# A nanobody against the ParE toxin, substitution by substitution

The starting design is a 121-residue nanobody modelled against ParE, the toxin of a type II toxin-antitoxin system (parDE) from the Chryseobacterium group. Its binding loops, CDR1, CDR2 and CDR3, sit across a helical face of the toxin and a strand near its N-terminus.

Target sequence: MYTLEIKEEANLEIIDAYSYYESQQPGLGETFFEQLGLYFKRITENPKHFEIKNNYREAYIKKFPYLIIYRIEEDNVVVYSVFNTAQNPKKKPN

Starting design: QVQLVESGGGMVQPGGSLRLSCAASGFKFDYFYMSWVRRAPGKGPEWVSTISHNGGKTSYADSVKGRFTISRDNAKNTLYLQMNSLKPEDTALYYCARTWRVKPLDPFAHWGQGTQVTVSS

Predicted starting complex, target first:
């Protein structure tokens, strides 16, 4: 079983996304968290399911314009970014 | 509406035991890691323990390892903390928290009022 680890930059992106969606509509941030939780559970249980792109694996969150950008490092799934796909792609981690 | 309600605190002598409970509602409980965090008088929050979404992985702060046991019942949407061999240093307000991380504190993870644990002679 893999352990989920979240880098500080990714944690800040999650907080920013939650705050944004709550400002748009009460409860929308919780809907985002629910979808994020579902995908974190999926990648922890089957981390190789999503393909490698540019040295990272990417899981697209179906209901929100976000990618989970992660790697498998020993027994850990390490999330490097929860990236807003409406942003400039050059801001993705390398 | 997301709610986390802690219970089971109280006064106990050193060496005693308590079992804390946290009733969760308003979200998909089995999608999230759950943590216990405590705040001693005059101090900031201290991470205590974390459990994975299905209970398969547990982690503990060094100060409580071997004495505390975290568990969850996903059918009842309830998180537990069994606290044994309690010390005066364990005196704190205990919060359950929804989280993504095994360790560091997540500012979005603190809900409710907490439950007071007091360990004194």
């Amino acid at each position: 079983m893999y352990t989920l680890e979240i880098k500080e930059e990714a944690n800040l992106e999650i907080i920013d996304a939650y705050s944004y969606y709550e400002s748009q509509q009460p409860g929308l941030g919780e809907t985002f968290f629910e979808q994020l939780g579902l995908y974190f559970k999926r990648i922890t249980e089957n981390p190789k399911h999503f393909e490698i792109k540019n040295n990272y694996r990417e899981a697209y969150i179906k209901k929100f314009p976000y990618l989970i950008i992660y790697r498998i490092e020993e027994d850990n799934v390490v999330v490097y970014s929860v990236f807003n796909t409406a942003q400039n792609p050059k801001k993705k981690p390398n | 509406q997301v709610q986390l309600v802690e219970s089971g605190g109280g006064m106990v002598q050193p060496g005693g035991s308590l079992r804390l409970s946290c009733a969760a509602s308003g979200f998909k409980f089995d999608y999230f890691y759950m943590s216990w965090v405590r705040r001693a008088p005059g101090k900031g929050p201290e991470w205590v323990s974390t459990i994975s979404h299905n209970g398969g992985k547990t982690s503990y702060a060094d100060s409580v390892k071997g004495r505390f046991t975290i568990s969850r019942d996903n059918a009842k949407n309830t998180l537990y903390l069994q606290m044994n061999s309690l010390k005066p240093e364990d005196t704190a307000l205990y919060y359950c928290a929804r989280t993504w991380r095994v360790k560091p504190l997540d500012p979005f993870a603190h809900w409710g009022q907490g439950t007071q644990v007091t360990v004194s002679s």

All structures and effects on binding here are computed, and none has been tested by experiment. Residues are numbered sequentially along each chain, not by an antibody scheme.

In CDR1, the binder's Y31 lies on the target's helical residues E34, G37 and L38, while its Y33 reaches the strand. H53 of CDR2 meets target K41 and E45. In CDR3, W100 rests in a hydrophobic patch formed by target I6, I14, F33, L36, G37 and F40, and R98 and R101 form salt bridges with target E30 and E8, respectively. Each step is compared with the parent sequence, meaning the best design so far.

## The strand edge and the acidic site at target E30

Q: Would Y to N at position 33 tighten or loosen the grip on the target?

A: Neither, the prediction suggests, so the parent sequence stays. The tyrosine leans on target L4 and hydrogen bonds to its backbone, whereas asparagine makes no lasting contact. Binder H53 also loses its hydrogen bond to target E45. However, binder N54 and K57 settle against target M1 and T3, which may offset the losses.

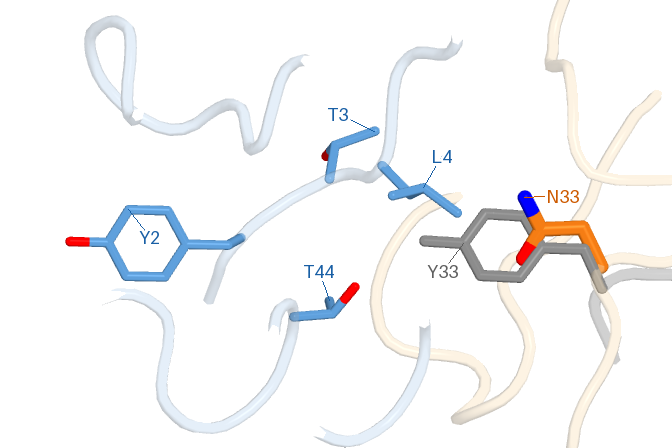
Y to N at position 33, with the old side chain gray, the new one orange, and target Y2, T3, L4 and T44 blue. In every panel, a dashed line is a polar contact in that particular model; the discussion ignores those that don't recur across predictions.

Q: Should R to N at position 98 be considered a gain-of-binding substitution?

A: No, it is predicted to lose binding and is dropped. The arginine pairs with target E30, a salt bridge that short, neutral asparagine cannot make. That is a likely cause, though the variant cannot be reliably placed on the target.

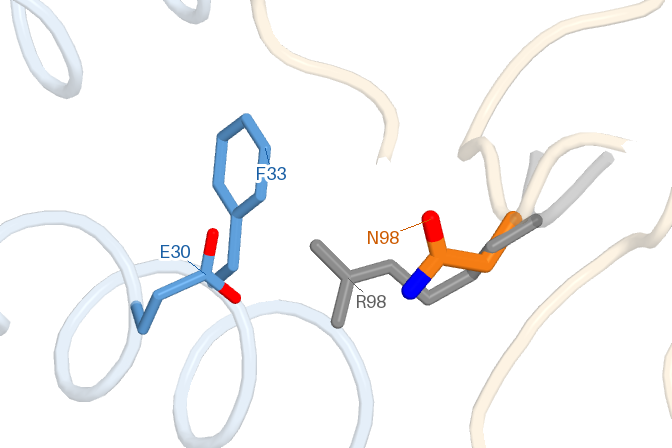
R to N at position 98, with target E30 and F33.

Q: If N to V at position 54 goes into the binder, is the complex more or less stable?

A: About equally stable, as modelled, and N54 stays. The asparagine only grazes target M1 and E45, and valine only grazes M1, so little seems to be at stake in this parent. The hydrogen bond from binder H53 to target E45 disappears without evident cost.

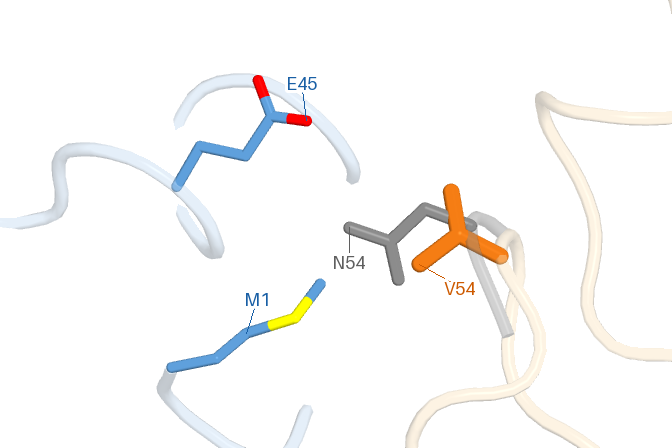
N to V at position 54, with target M1 and E45.

Q: Does R to G at position 98 make this a weaker binder?

A: Yes, it is predicted to be weaker, and R98 stays. No dependable binding arrangement emerges. Glycine has no side chain to offer target E30, and its flexibility may also unsettle the base of CDR3.

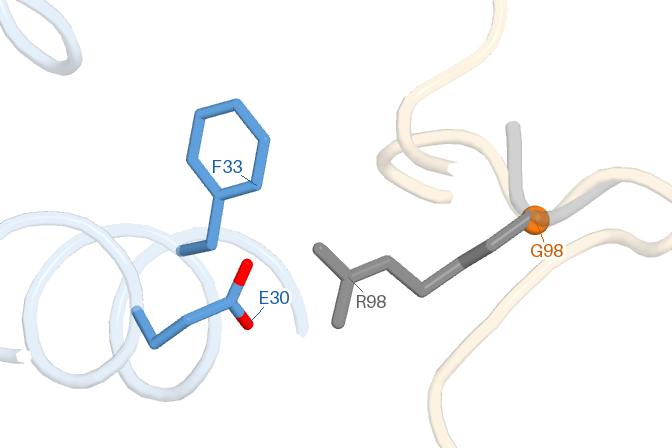
R to G at position 98, laid onto the parent's pose, with target E30 and F33.

Q: Is binding lower or higher after Y to H at position 33?

A: Higher, by prediction, and this variant becomes the parent sequence. Histidine gives up tyrosine's packing against target L4 but keeps the backbone hydrogen bond. Binder N54 and K57 gain contact with target M1 and T3, while binder H53 lets go of target K41 and E45. Asparagine at position 33 brings the same gains without the bond to L4, so histidine's advantage may lie in allowing both.

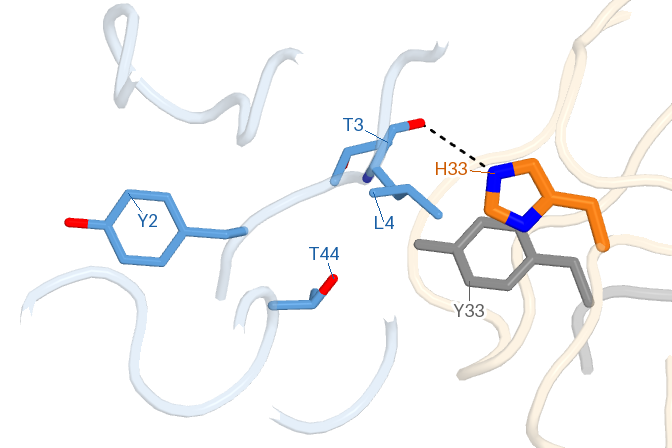
Y to H at position 33, with target Y2, T3, L4 and T44.

## The helical face and its margins

Q: Would N to D at position 54, K to N at position 57 and W to F at position 100 together tighten or loosen the grip?

A: Loosen it, in the model, and none is kept. In the parent, N54 touches target M1, K57 touches target T3, and W100 covers target F33, L36, G37 and F40. A smaller ring may fill that patch less well, but the variant's placement is uncertain and no single substitution can be blamed.

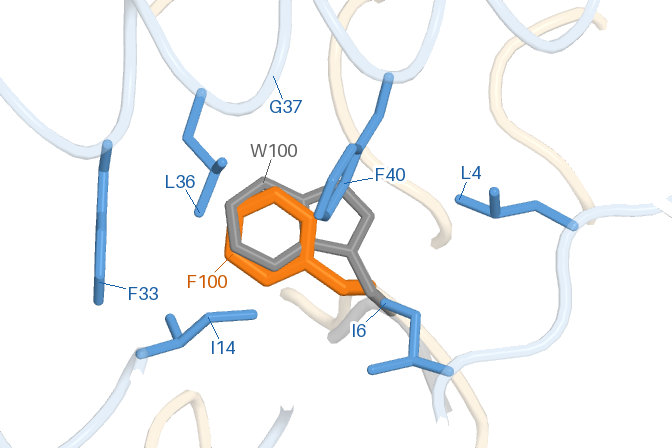
W to F at position 100, with target residues including F33, L36, G37 and F40.

Q: Should Y to Q at position 31 count as a gain-of-binding substitution?

A: No, it brings a large predicted loss, so Y31 stays. The tyrosine lies along target E34, G37, L38 and K41. A glycine such as G37 leaves a shallow hollow in a helix, which probably suits a flat ring better than a flexible amide. The glutamine variant finds no convincing fit.

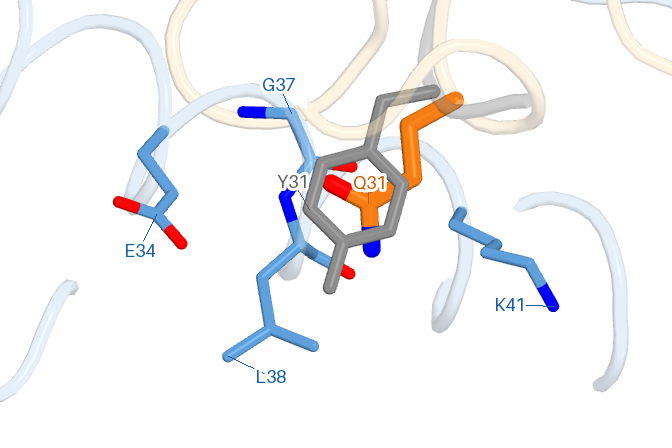
Y to Q at position 31, laid onto the parent's pose, with target E34, G37, L38 and K41.

Q: With N to G at position 54, is the complex more or less stable?

A: Less stable, as computed, and the substitution is dropped. The asparagine's contact with target M1 vanishes, as does the hydrogen bond from binder H33 to the target's L4 backbone. Since valine is tolerated in the starting design, having a side chain here may help steady CDR2.

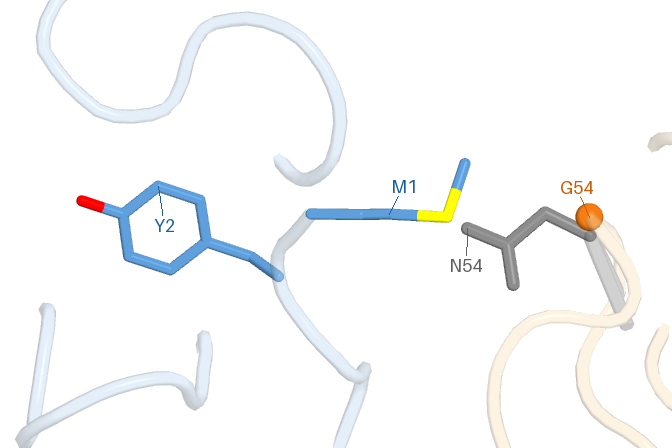
N to G at position 54, with target M1 and Y2.

Q: Does D to I at position 30 make this a weaker binder?

A: Yes, far weaker by prediction, so D30 stays. The aspartate merely brushes target K41, and the variant has no trustworthy placement, so contacts do not explain a loss this large. Longer-range attraction to the lysine or an effect on loop shape could be involved.

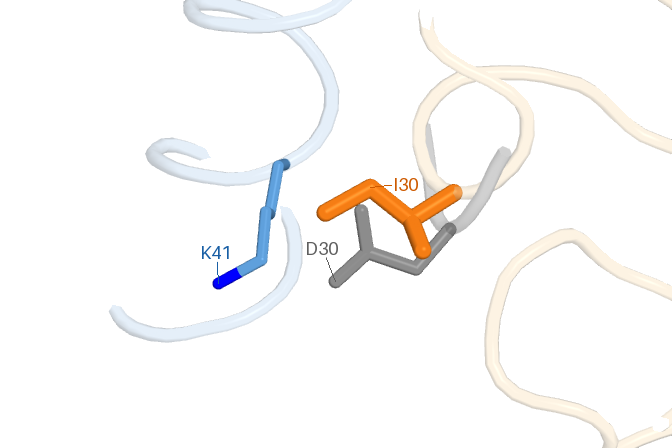
D to I at position 30, with target K41.

Q: Is binding lower or higher after Y to T at position 31, R to E at position 98 and W to Q at position 100?

A: Far lower, in the prediction, and the parent sequence stands. The substitutions remove aromatic rings from the target's helix and put a negative charge where arginine pairs with target E30. Each could hurt, but their effects cannot be separated, and how the variant sits is unresolved.

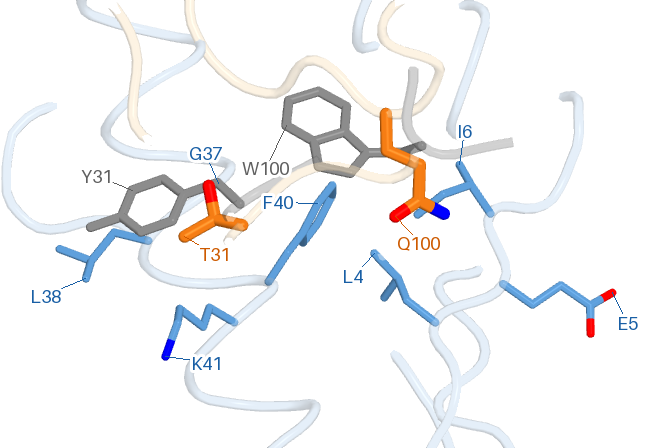
W to Q at position 100 and Y to T at position 31, laid onto the parent's pose, with target residues including L4, I6, G37 and F40.

## The salt bridges of CDR3

Q: Would R to T at position 101 tighten or loosen the grip?

A: It is expected to loosen it greatly, so R101 stays. The arginine stretches along target E8 and N11 and forms a salt bridge with E8. Threonine has neither that reach nor that charge, which may be why the variant has no well-defined position on the target.

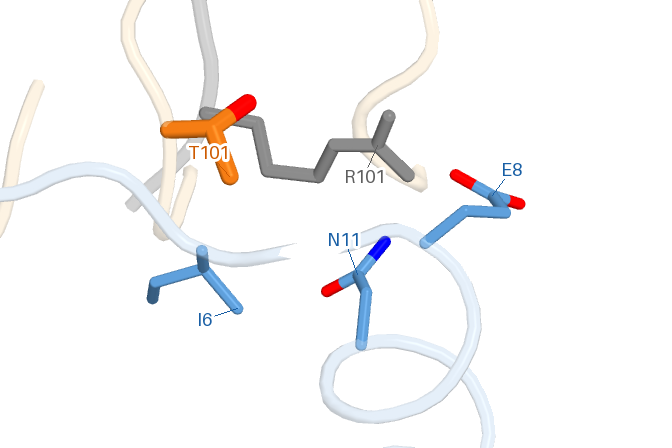
R to T at position 101, with target I6, E8 and N11.

Q: In the parent sequence carrying H33, is R to N at position 98 a gain-of-binding substitution?

A: No, predicted binding falls steeply, and it is again dropped. As before, the binder cannot be placed with confidence. Histidine at position 33 apparently does not make up for removing the charged partner of target E30.

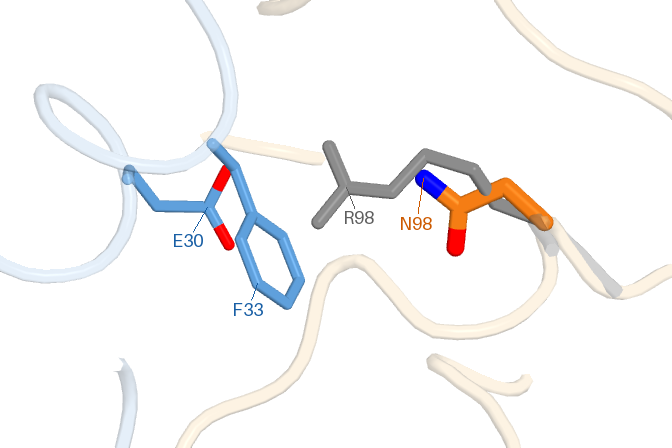
R to N at position 98, laid onto the parent's pose, with target E30 and F33.

Q: If R to K at position 98 goes in, is the complex more or less stable?

A: Much less stable, as modelled, so R98 stays. Lysine keeps the positive charge, yet no reliable complex results. The pairing with target E30 may depend on arginine's longer reach and its flat guanidinium group, which can engage both oxygens of a carboxylate.

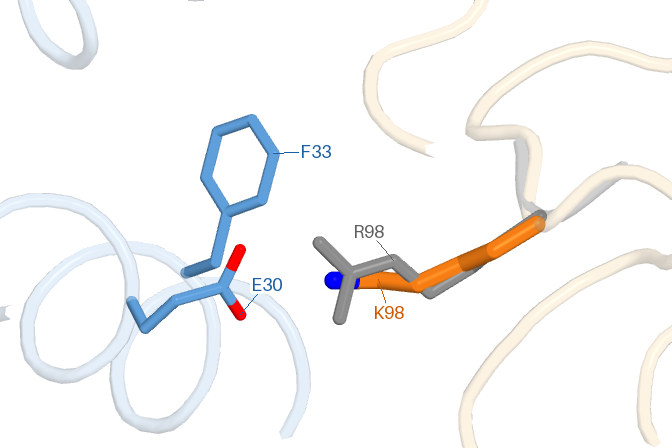
R to K at position 98, laid onto the parent's pose, with target E30 and F33.

## CDR2 and the rim of the interface

Q: Does H to F at position 53 make this a weaker binder?

A: Not weaker; it is predicted to be far stronger and becomes the parent sequence. Histidine rests only on target T44, while phenylalanine lies against both K41 and T44. A nonpolar ring probably suits the lysine's hydrocarbon stem and the threonine's methyl group. The gain comes even though binder H33 loses its hydrogen bond to target L4.

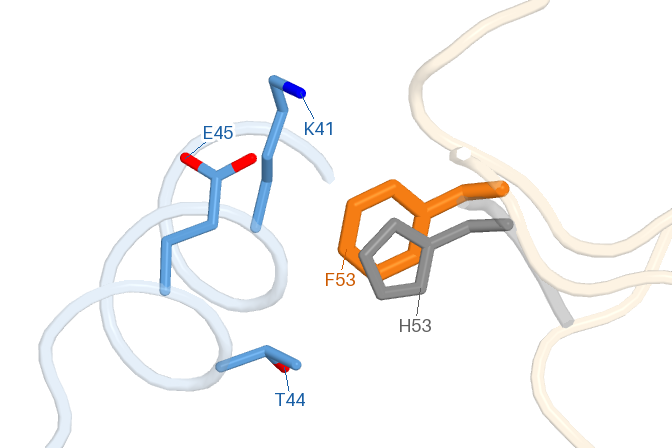
H to F at position 53, with target K41, T44 and E45.

Q: Is binding lower or higher after S to Y at position 52?

A: Far lower, as computed, and the parent sequence is unchanged. Serine has no persistent contact, whereas tyrosine reaches target M1 and T3 and hydrogen bonds to the L4 backbone. Binder W100 also picks up target I6. These added contacts do not explain the loss, though the bulky ring might strain its surroundings.

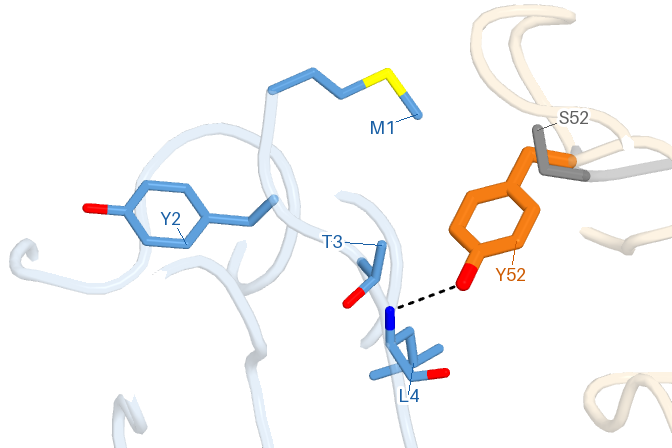
S to Y at position 52, with target M1, Y2, T3 and L4.

Q: Would F to K at position 27 tighten or loosen the grip?

A: Loosen it sharply, by prediction, so F27 stays. Neither residue holds any steady contact with the target, so the interface offers no direct explanation. An aromatic residue here often anchors CDR1 against the nanobody's core, a role poorly suited to lysine.

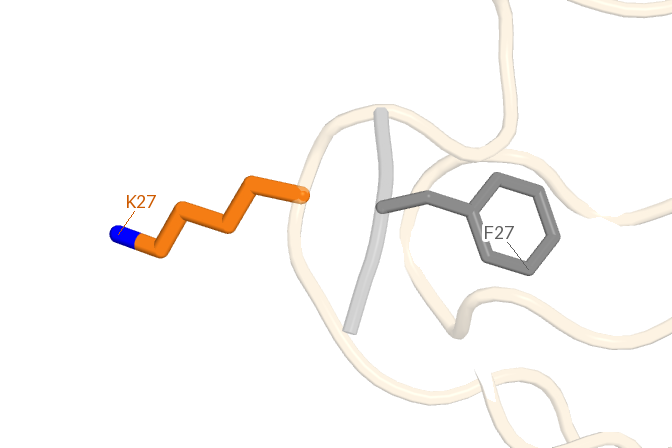
F to K at position 27, with the old binder laid onto the new pose and no target residue near enough to draw.

Q: Should R to Y at position 101 be considered a gain-of-binding substitution?

A: No, predicted binding is about the same, and R101 stays. Arginine touches target I6 and N11 and pairs with E8, while tyrosine lies against K7, E8 and N11 with no salt bridge. Binder H33 regains its backbone hydrogen bond to target L4, and both H33 and F53 now press on that leucine. Given threonine's result, reach may matter more here than charge.

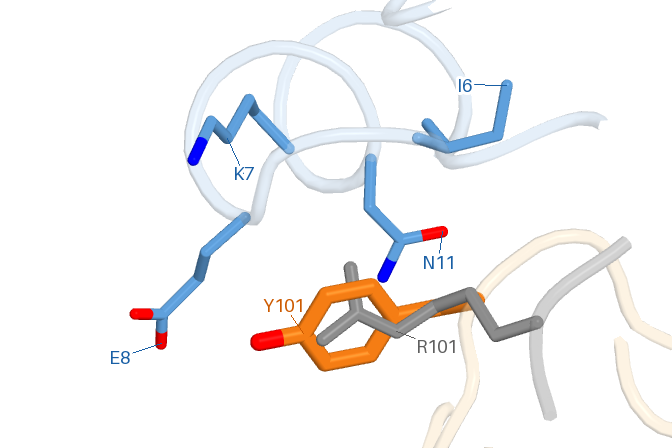
R to Y at position 101, with target I6, K7, E8 and N11.

Q: With S to Y at position 52, G to T at position 55 and F to N at position 108, is the complex more or less stable?

A: More stable, in the prediction, and all three are kept. Where serine and glycine have no lasting contacts, Y52 lies on target T3 and E5, hydrogen bonding to E5, and T55 lies on target M1 and T3, hydrogen bonding to T3. N108 keeps phenylalanine's contact with target I15 but not with target F33.

Elsewhere, binder H33 recovers its bond to the target's L4 backbone, and binder F53 trades target T44 for L4 and F40. Binder K57 leaves target T3, and binder R101 loses its salt bridge. Since Y52 alone is strongly unfavorable, its companions appear to accommodate or outweigh it, but no one substitution can take the credit.

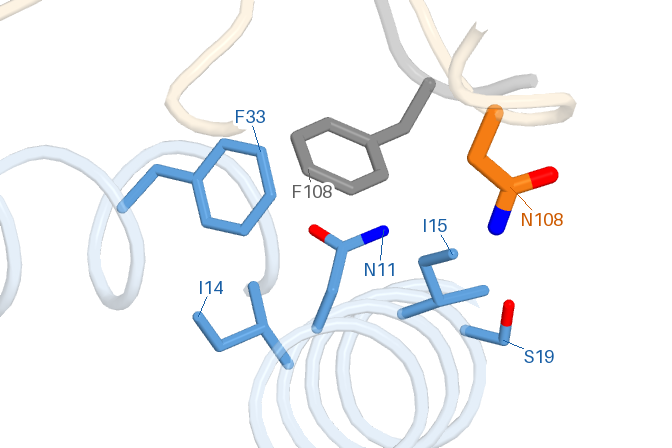
F to N at position 108, with target N11, I14, I15, S19 and F33.

## The interface as a whole

The best design carries H33, Y52, F53, T55 and N108. It is predicted to bind far better than the starting design, and its interface is modelled with confidence.

Final sequence: QVQLVESGGGMVQPGGSLRLSCAASGFKFDYFHMSWVRRAPGKGPEWVSTIYFNTGKTSYADSVKGRFTISRDNAKNTLYLQMNSLKPEDTALYYCARTWRVKPLDPNAHWGQGTQVTVSS

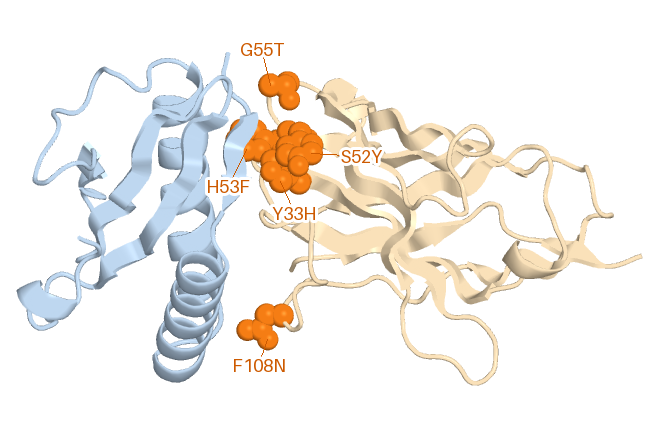
The whole final complex, with the target pale blue, the binder pale orange and the side chains that differ from the start as orange spheres.

On ParE's helical face, the predictions favor aromatic binder residues: tyrosine at position 31 over target G37, and phenylalanine at position 53 against target K41. Tryptophan at position 100 fills the hydrophobic patch, although no step changes it alone. Position 98 calls for arginine opposite target E30, and even lysine is a poor replacement. Position 101 accepts a large side chain, either arginine or tyrosine.

Along the target's N-terminal strand, the predictions favor hydrogen-bonding side chains: histidine at binder position 33, asparagine at 54, and tyrosine at 52 with threonine at 55, a pair supported only in combination with N108. They argue against introducing Y52 alone, putting glycine at 54 or threonine at 101, and removing the ring at 31. They also favor keeping the binder's F27 and D30, which appear to matter despite having little or no contact with the target.